# A helical minibinder against a Bacteroidota SPOR domain-containing protein

Target sequence: MEIYASYSSDSEYYTIQVGFGTYQRAENLKSQVDVDFPGWNSKIVFDSPTYRVHVGKFKTKLEAERRFIEVRQKYPASLLLRPEKSLR

Starting binder, 94 residues: DGDEEVVEELLEEAARFLADLLSDLAEEVRNNPYSEDELYDLENEAYEEAWKLFQRLLREAGEDDELFERFESEMIGFMAALARIVDAAIAAKR

In silico complex, binder last:
């Protein structure tokens, strides 16, 4: 079981935060996300003191927004994350 | 002991702050013709403000699992309410 050590060096992608919590809750949530969205890339991101669960990797805002509508139907508290502004 | 009183005060302050964020966003959206893109940006901004508070509260909770869960529950409820404001505004434009 691996948690990606992450600072966001891939800030050119949109992604969707599905939820957050303790390490165990994030793992449980990621497992459910993989069932609900098979074939989508999901990962756990550490943001002290919590772990966030992200799904999807989208190059354009339009694609990200369309996919986000799908995710929000299953996970109402999800959030569309914009690419991090580099070097600010 | 005194820790329980401090925790309840902290929860009340957090709930008030989160409610104010939601109220402010709802008014902003009602008063301004934001695009879908701008509405998602506003959602992110409100989230970022709430997230800073949430992370501070989780540090205050320390190893108190029940308190941690209470703060998480508040943040989850906030995220759902935030989403409803944004989604309703987007639906009204379609």
């Amino acid at each position: 079981m691996e948690i990606y050590a992450s600072y966001s060096s891939d800030s050119e992608y949109y992604t969707i935060q599905v939820g957050f919590g303790t390490y165990q809750r994030a793992e449980n949530l990621k497992s459910q996300v993989d069932v609900d969205f098979p074939g989508w890339n999901s990962k756990i991101v550490f943001d002290s003191p919590t772990y966030r669960v992200h799904v999807g990797k989208f190059k354009t805002k339009l694609e990200a927004e369309r996919r986000f509508i799908e995710v929000r139907q299953k996970y109402p508290a999800s959030l569309l994350l914009r690419p991090e502004k580099s070097l600010r | 002991d005194g820790d329980e009183e401090v925790v309840e005060e902290l929860l009340e302050e957090a709930a008030r702050f989160l409610a104010d964020l939601l109220s402010d966003l709802a008014e902003e959206v009602r008063n301004n013709p934001y695009s879908e893109d701008e509405l998602y940006d506003l959602e992110n901004e409100a989230y970022e403000e709430a997230w800073k508070l949430f992370q501070r509260l989780l540090r205050e909770a320390g190893e108190d699992d029940e308190l941690f869960e209470r703060f998480e529950s508040e943040m989850i409820g906030f995220m759902a309410a935030l989403a409803r404001i944004v989604d309703a505004a987007i639906a009204a434009k379609r």

The site on this SPOR domain-containing protein is a stretch of sheet bordered by loops and helices. The target's strands present Gln17, Phe20, Arg52 and Leu79, its loops contribute Pro49, Thr50, Pro76 and Ala77, and its helices bring the charges of Arg25, Lys61, Glu65 and Arg72. The binder lays its second and third helices across this surface.

Every structure and every shift in binding described here is a computed prediction, unconfirmed by measurement. Each variant is built on the best design so far and compared with it.

## The Pro76 loop and the helix before it

The first variant tries A80L, and predicted binding rises. Ala80, on the binder's third helix, only grazes the target's Pro76 and Ala77, whereas leucine reaches far enough to rest against both. The likely benefit is burial of a nonpolar patch that a methyl group leaves mostly uncovered. Leu80 is carried forward.

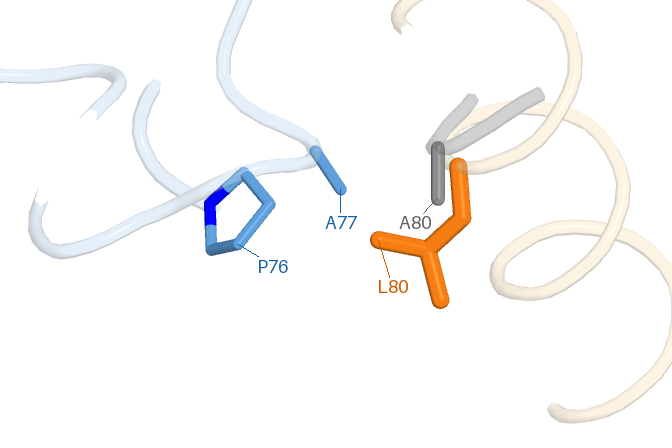
A80L beside the target's Pro76 and Ala77, with the old side chain in gray, the new one in orange and target residues in blue. The close-ups each come from a single predicted structure, whose polar contacts are dashed; the text follows the consensus of the predictions, so the two can differ.

Adding D87R should make binding weaker. Asp87, farther along the third helix, lies against the target's Arg72 and forms a salt bridge with it. An arginine here replaces that attraction with two neighboring positive charges, which probably explains the drop. The binder's Tyr47 also loses its hydrogen bond to target Arg52. Asp87 stays.

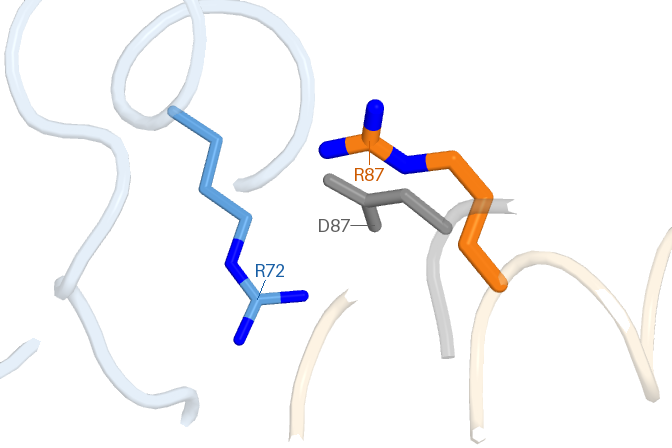
D87R beside the target's Arg72.

Y40H is predicted to give a far worse binder. Tyr40, on the second helix, spans the target's Glu65 and Phe68, while the smaller histidine keeps only Phe68. Elsewhere, binder Leu58 comes off target Thr50. I infer that this patch needs a broad aromatic face, which the more polar imidazole cannot supply.

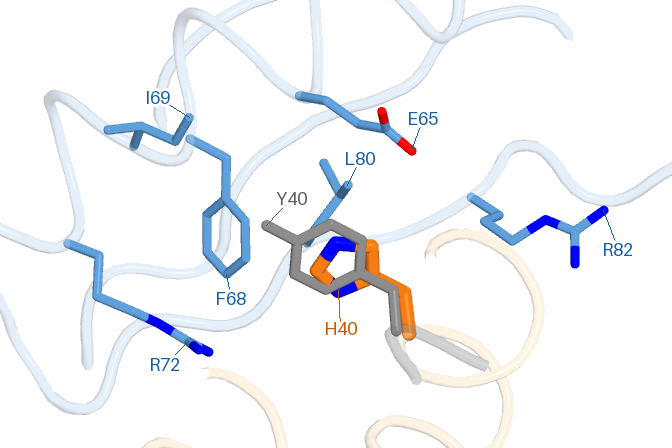
Y40H among target residues including Glu65, Phe68 and Ile69.

If I had to sum up the prediction for L80M in a word, it would be neutral. Methionine covers the target's Pro76 and Ala77 just as leucine does, so reach and nonpolar character seem to matter more than exact shape. The binder keeps Leu80.

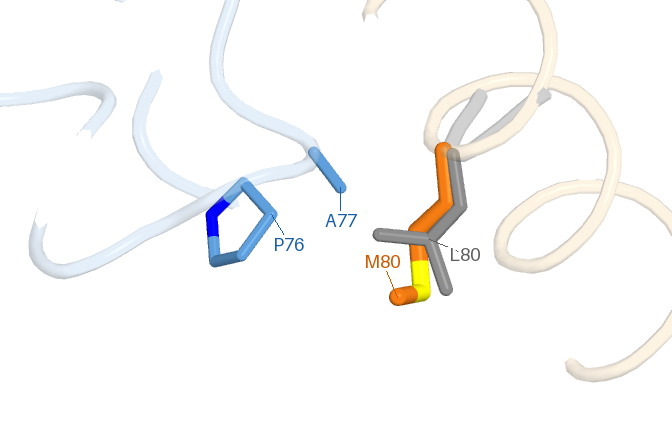
L80M beside the target's Pro76 and Ala77.

## Lys61 and Glu65 on the target

The next change is D37S, and the modelled hold on the target is tighter. Asp37, early in the second helix, forms a salt bridge with target Lys61 but also sits close to the negative charge of target Glu65. Serine hydrogen bonds to both. Relief of that repulsion appears to be worth more than the lost ion pair, even though binder Glu69 also lets go of target Arg25. Ser37 is carried forward.

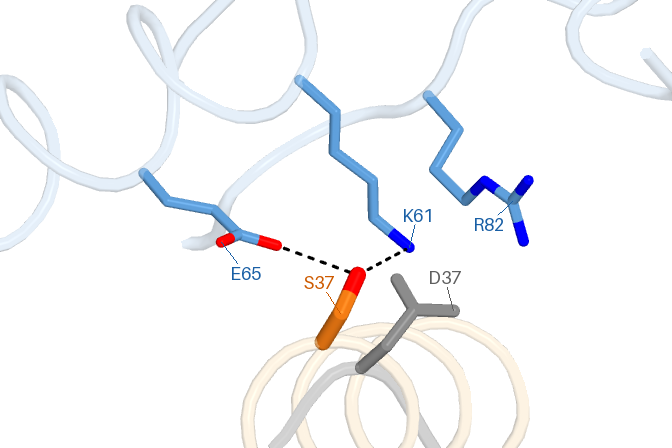
D37S with the target's Lys61, Glu65 and Arg82.

## The sheet around Phe20 and the Pro49 loop

The binder with F54I, Q55L and A83S is expected to bind less tightly than the best design so far. On the second helix, Ile54 loses the contact that phenylalanine makes with target Phe20. Leu55 leans on target Pro49 but gives up glutamine's hydrogen bonds to Asp47 and the Ser48 backbone. On the third helix, Ser83 trades contact with target Arg72 for a hydrogen bond to the Pro76 backbone.

Nearby contacts shift too, with binder Leu58 leaving target Pro49 and Thr50. The lost hydrogen bonds are a plausible cost, but this variant cannot separate the three changes. None is kept.

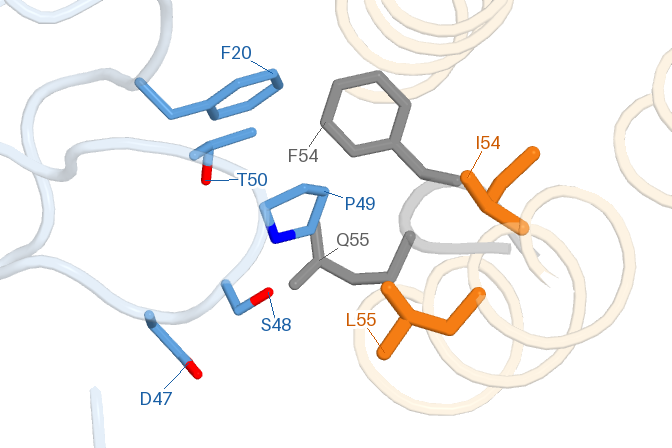
Q55L and F54I with the target's Phe20 and Asp47 through Thr50.

With L58F, E72L and I76K together, binding rises in the model. Phe58, on the second helix, keeps leucine's contact with target Pro49 but not with Thr50, which the binder's Trp51 and Phe68 now touch. On the third helix, Leu72 gives up glutamate's salt bridge to target Arg25 and settles over Phe20 and Gly21, while binder Glu69 takes over the bridge. Lys76 only brushes target Phe20, where isoleucine sits against it.

My reading is that the binder covers nonpolar surface while keeping Arg25 paired, although several contacts are lost and no single change can take the credit. All three are carried forward.

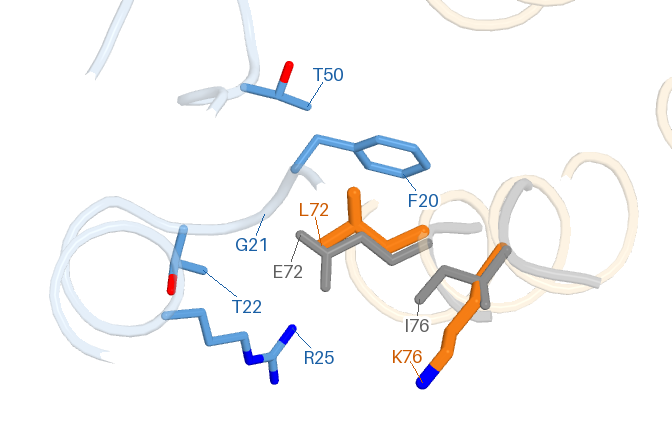
E72L and I76K with the target's Phe20, Gly21, Thr22, Arg25 and Thr50.

Adding Y47F should make binding much weaker. Tyr47, midway along the second helix, rests on target Leu79 and hydrogen bonds to Gln17 and Arg52. Phenylalanine still fits against the target's Phe20, Arg52 and Leu79, but without the hydroxyl it makes neither bond. The links from binder Asp41 to target Lys61 and from binder Asn44 to the target's Leu80 backbone also disappear. The hydroxyl seems to anchor a polar network that extra packing cannot replace, and Tyr47 stays.

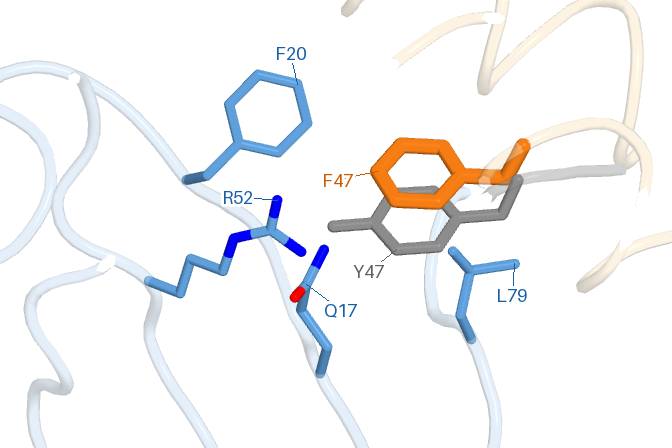
Y47F with the target's Gln17, Phe20, Arg52 and Leu79.

L72F is predicted to make a worse binder. The ring keeps leucine's contacts with target Phe20 and Gly21 and adds one with Arg25, so the contacts alone do not explain the drop. A rigid aromatic may simply fit less comfortably this close to the strand. The binder keeps Leu72.

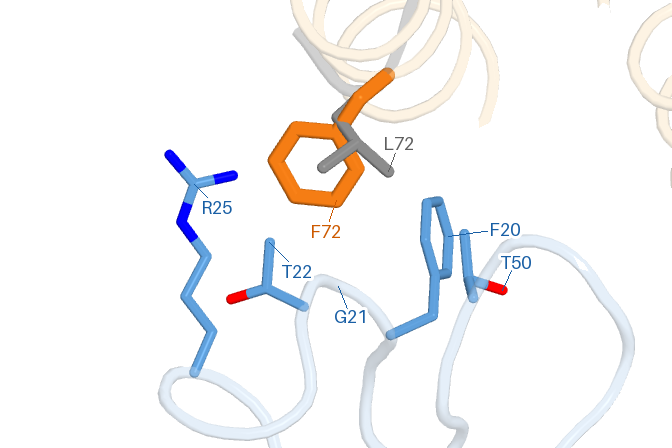
L72F with target residues including Phe20, Gly21 and Arg25.

## The flank from Lys61 to Arg82

In a word, the computed effect of A83G is neutral. Ala83, on the third helix, touches target Arg72, and glycine hardly reaches it. Binder Asp87 gains packing against that arginine, which may compensate for the missing methyl group. Ala83 stays.

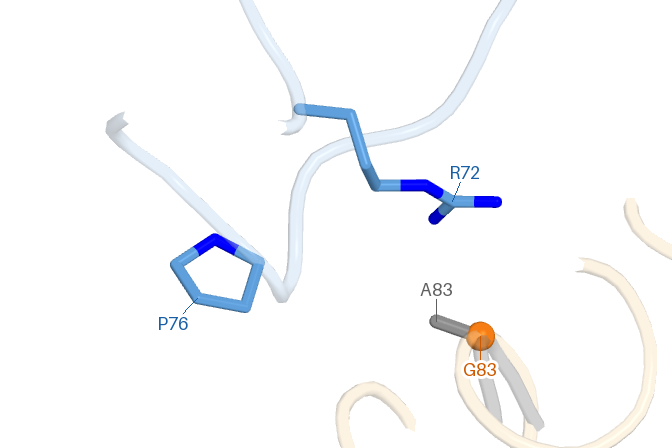
A83G beside the target's Arg72 and Pro76.

With the change Y34F, the predicted hold is neither tighter nor looser. Position 34 lies in a binder loop, and neither ring makes a lasting contact with the target. This is the same hydroxyl removal as at position 47, but here it breaks no bond across the interface. The change is not kept.

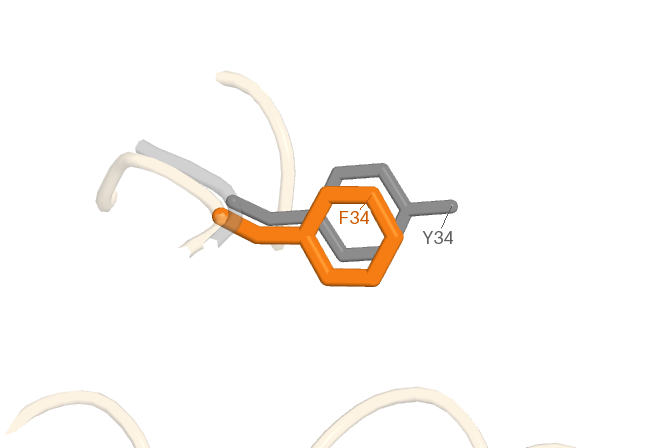
Y34F, with no target residue close enough to be drawn.

The binder with N44I is expected to bind about as well as the best design so far. Asn44, on the second helix, hydrogen bonds to the backbone of target Leu80. Isoleucine cannot do that, and instead lies against target Leu79 and Arg82. It looks like an even exchange of a polar bond for packing, and Asn44 remains.

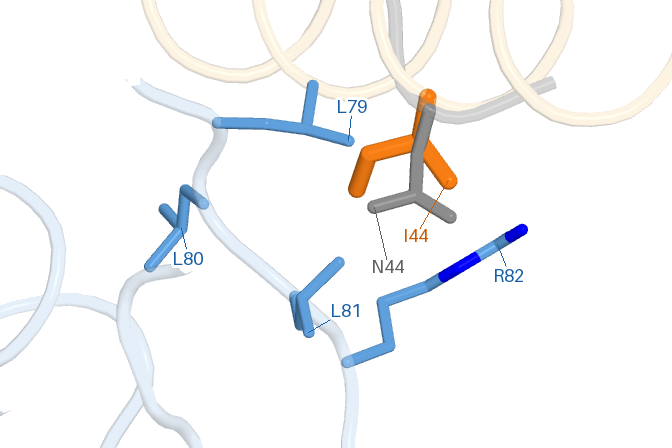
N44I along the target's Leu79, Leu80, Leu81 and Arg82.

The next variant tries S37Y, and modelled binding drops. Tyrosine lies against the target's Lys61 and Arg82 but loses serine's hydrogen bonds to Lys61 and Glu65. Binder Tyr40 also comes off Glu65, and binder Asp41 loses its salt bridge to Lys61. The bulky ring probably disturbs a charged cluster that a small, neutral side chain can join. Ser37 stays.

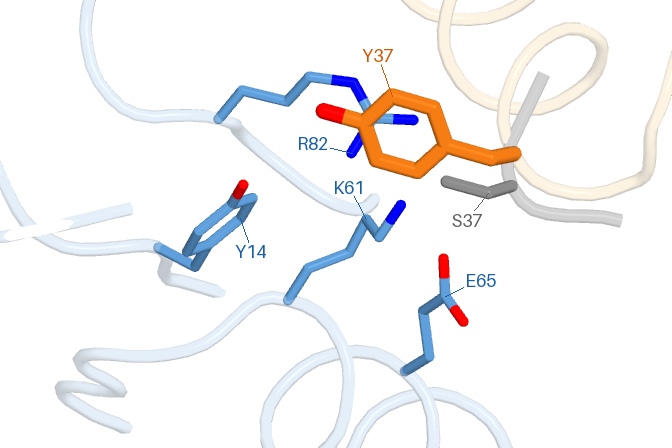
S37Y with the target's Tyr14, Lys61, Glu65 and Arg82.

Adding E43D should make binding far weaker. Like Glu43 on the second helix, aspartate forms a salt bridge with target Arg72 and touches Leu79. The only contact lost is between binder Leu80 and target Pro76, which hardly accounts for so large an effect. Perhaps the shorter side chain keeps its bridge only by straining the fit. Glu43 is retained.

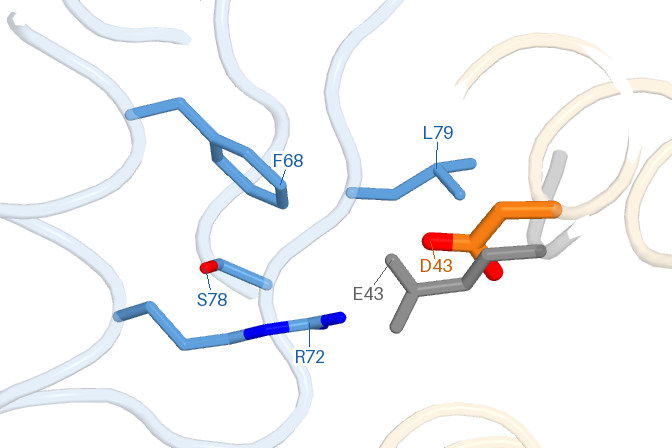
E43D with the target's Phe68, Arg72, Ser78 and Leu79.

A83Q comes out as a worse binder in the prediction. Glutamine keeps alanine's contact with target Arg72 and extends to Pro76, but binder Leu80 loses its own contact with that proline. The longer polar side chain seems to displace a more useful nonpolar one, and it is not kept.

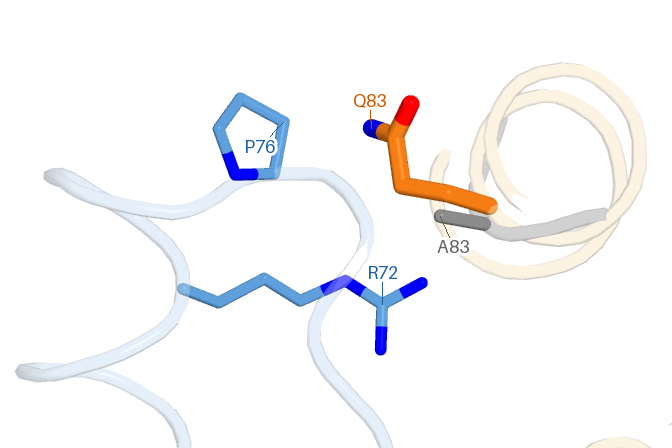
A83Q beside the target's Arg72 and Pro76.

## Along the binder's third helix

If I had to sum up the prediction for E69N, M75E and L80A together, it would be far worse. The variant cannot be placed reliably on the target, so I can only reason from the old contacts. Binder Glu69 pairs with target Arg25, Met75 lies on target Phe20, and Leu80 covers target Pro76 and Ala77.

The changes remove the first charge, put a carboxylate where a nonpolar side chain meets an aromatic ring, and reverse the earlier gain at position 80. Each could contribute, though their shares are unknown. None is carried forward.

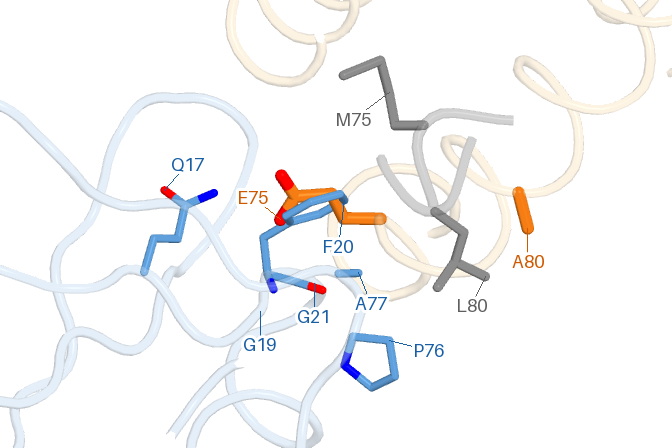
L80A and M75E, laid onto the earlier design's pose, with target residues including Phe20, Pro76 and Ala77.

The change A83P loosens the predicted hold. Proline still touches target Arg72, but binder Leu80 leaves both Pro76 and Ala77, and binder Asn44 loses its hydrogen bond to the target backbone. Proline has no amide hydrogen to donate within a helix, so local distortion is a reasonable explanation. The binder keeps Ala83.

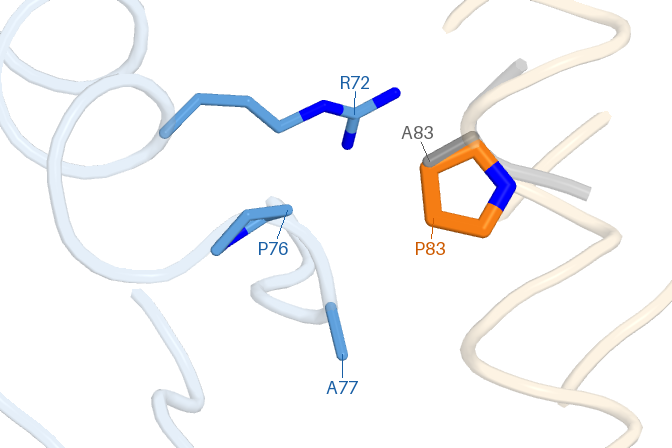
A83P with the target's Arg72, Pro76 and Ala77.

## Toward the ends of the binder's second helix

The binder with E36F is expected to bind about as tightly as the best design so far. In this design, neither glutamate nor phenylalanine at the start of the second helix holds a steady contact with the target. The added ring apparently finds nothing to bury itself against, and Glu36 stays.

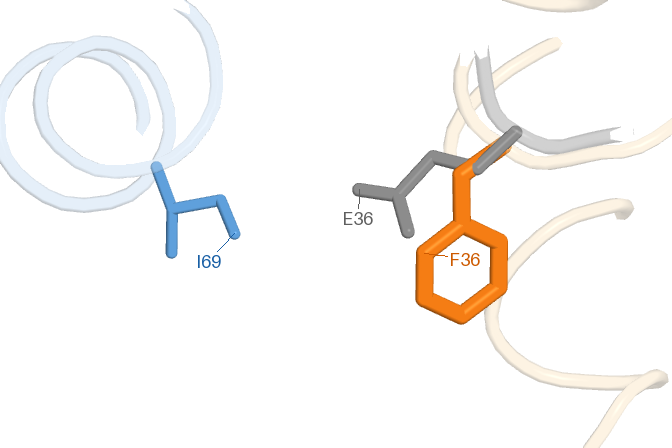
E36F with the target's Ile69.

With F54S, binding holds steady in the model. Phe54 touches target Thr50 in the best design so far, and serine loses that contact. Meanwhile binder Glu45 gains a salt bridge to target Arg82, and binder Phe68 and Phe71 meet target Thr22 and Pro49, respectively. Either the ring contributes little or these adjustments make up for it. The change is not kept.

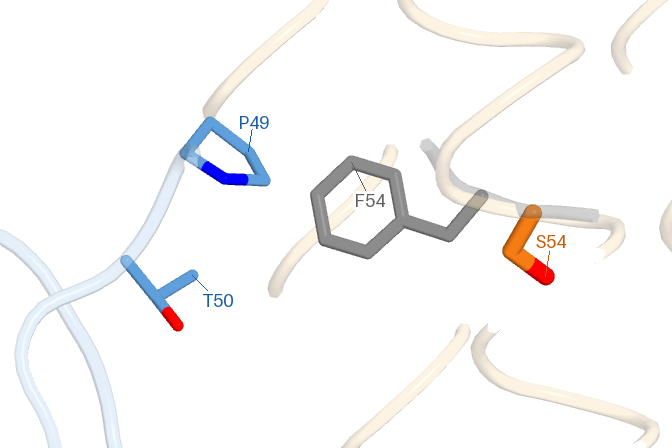
F54S beside the target's Pro49 and Thr50.

## The interface as a whole

The best design overall carries D37S, L58F, E72L, I76K and A80L. It is predicted to bind far better than the starting design, and its interface is modelled with confidence.

Final sequence: DGDEEVVEELLEEAARFLADLLSDLAEEVRNNPYSESELYDLENEAYEEAWKLFQRLFREAGEDDELFERFLSEMKGFMLALARIVDAAIAAKR

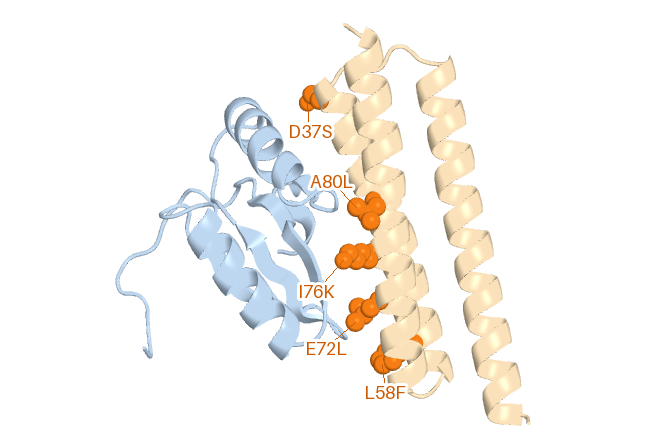
The final complex, with the target in pale blue, the binder in pale orange and side chains that differ from the start as orange spheres.

On the binder's second helix, the predictions favor three side chains especially strongly: Tyr40 across target Glu65 and Phe68, Glu43 reaching target Arg72, and Tyr47 hydrogen bonding to target Gln17 and Arg52. Even a conservative replacement at each carries a large predicted cost. Position 37 does best with a small, neutral hydrogen bonder between target Lys61 and Glu65. Binder Trp51 also covers target Phe20, Thr50 and Arg52, though no variant tests it.

On the third helix, they favor leucine or methionine at 80 over target Pro76 and Ala77, alanine or glycine at 83, and aspartate at 87 facing target Arg72. The binder's Leu72, Met75 and Met79 form a nonpolar cover for target Phe20, with Glu69 pairing with target Arg25, although their separate contributions are less certain.

The predictions argue against a positive charge at binder position 87, aromatic bulk at 37 or 72, and glutamine or proline at 83. Positions 34, 36, 44 and 54 each tolerate the one replacement tried. Overall, they favor a binder that covers the target's nonpolar patches without crowding them and gives the surrounding polar groups partners of suitable charge and length.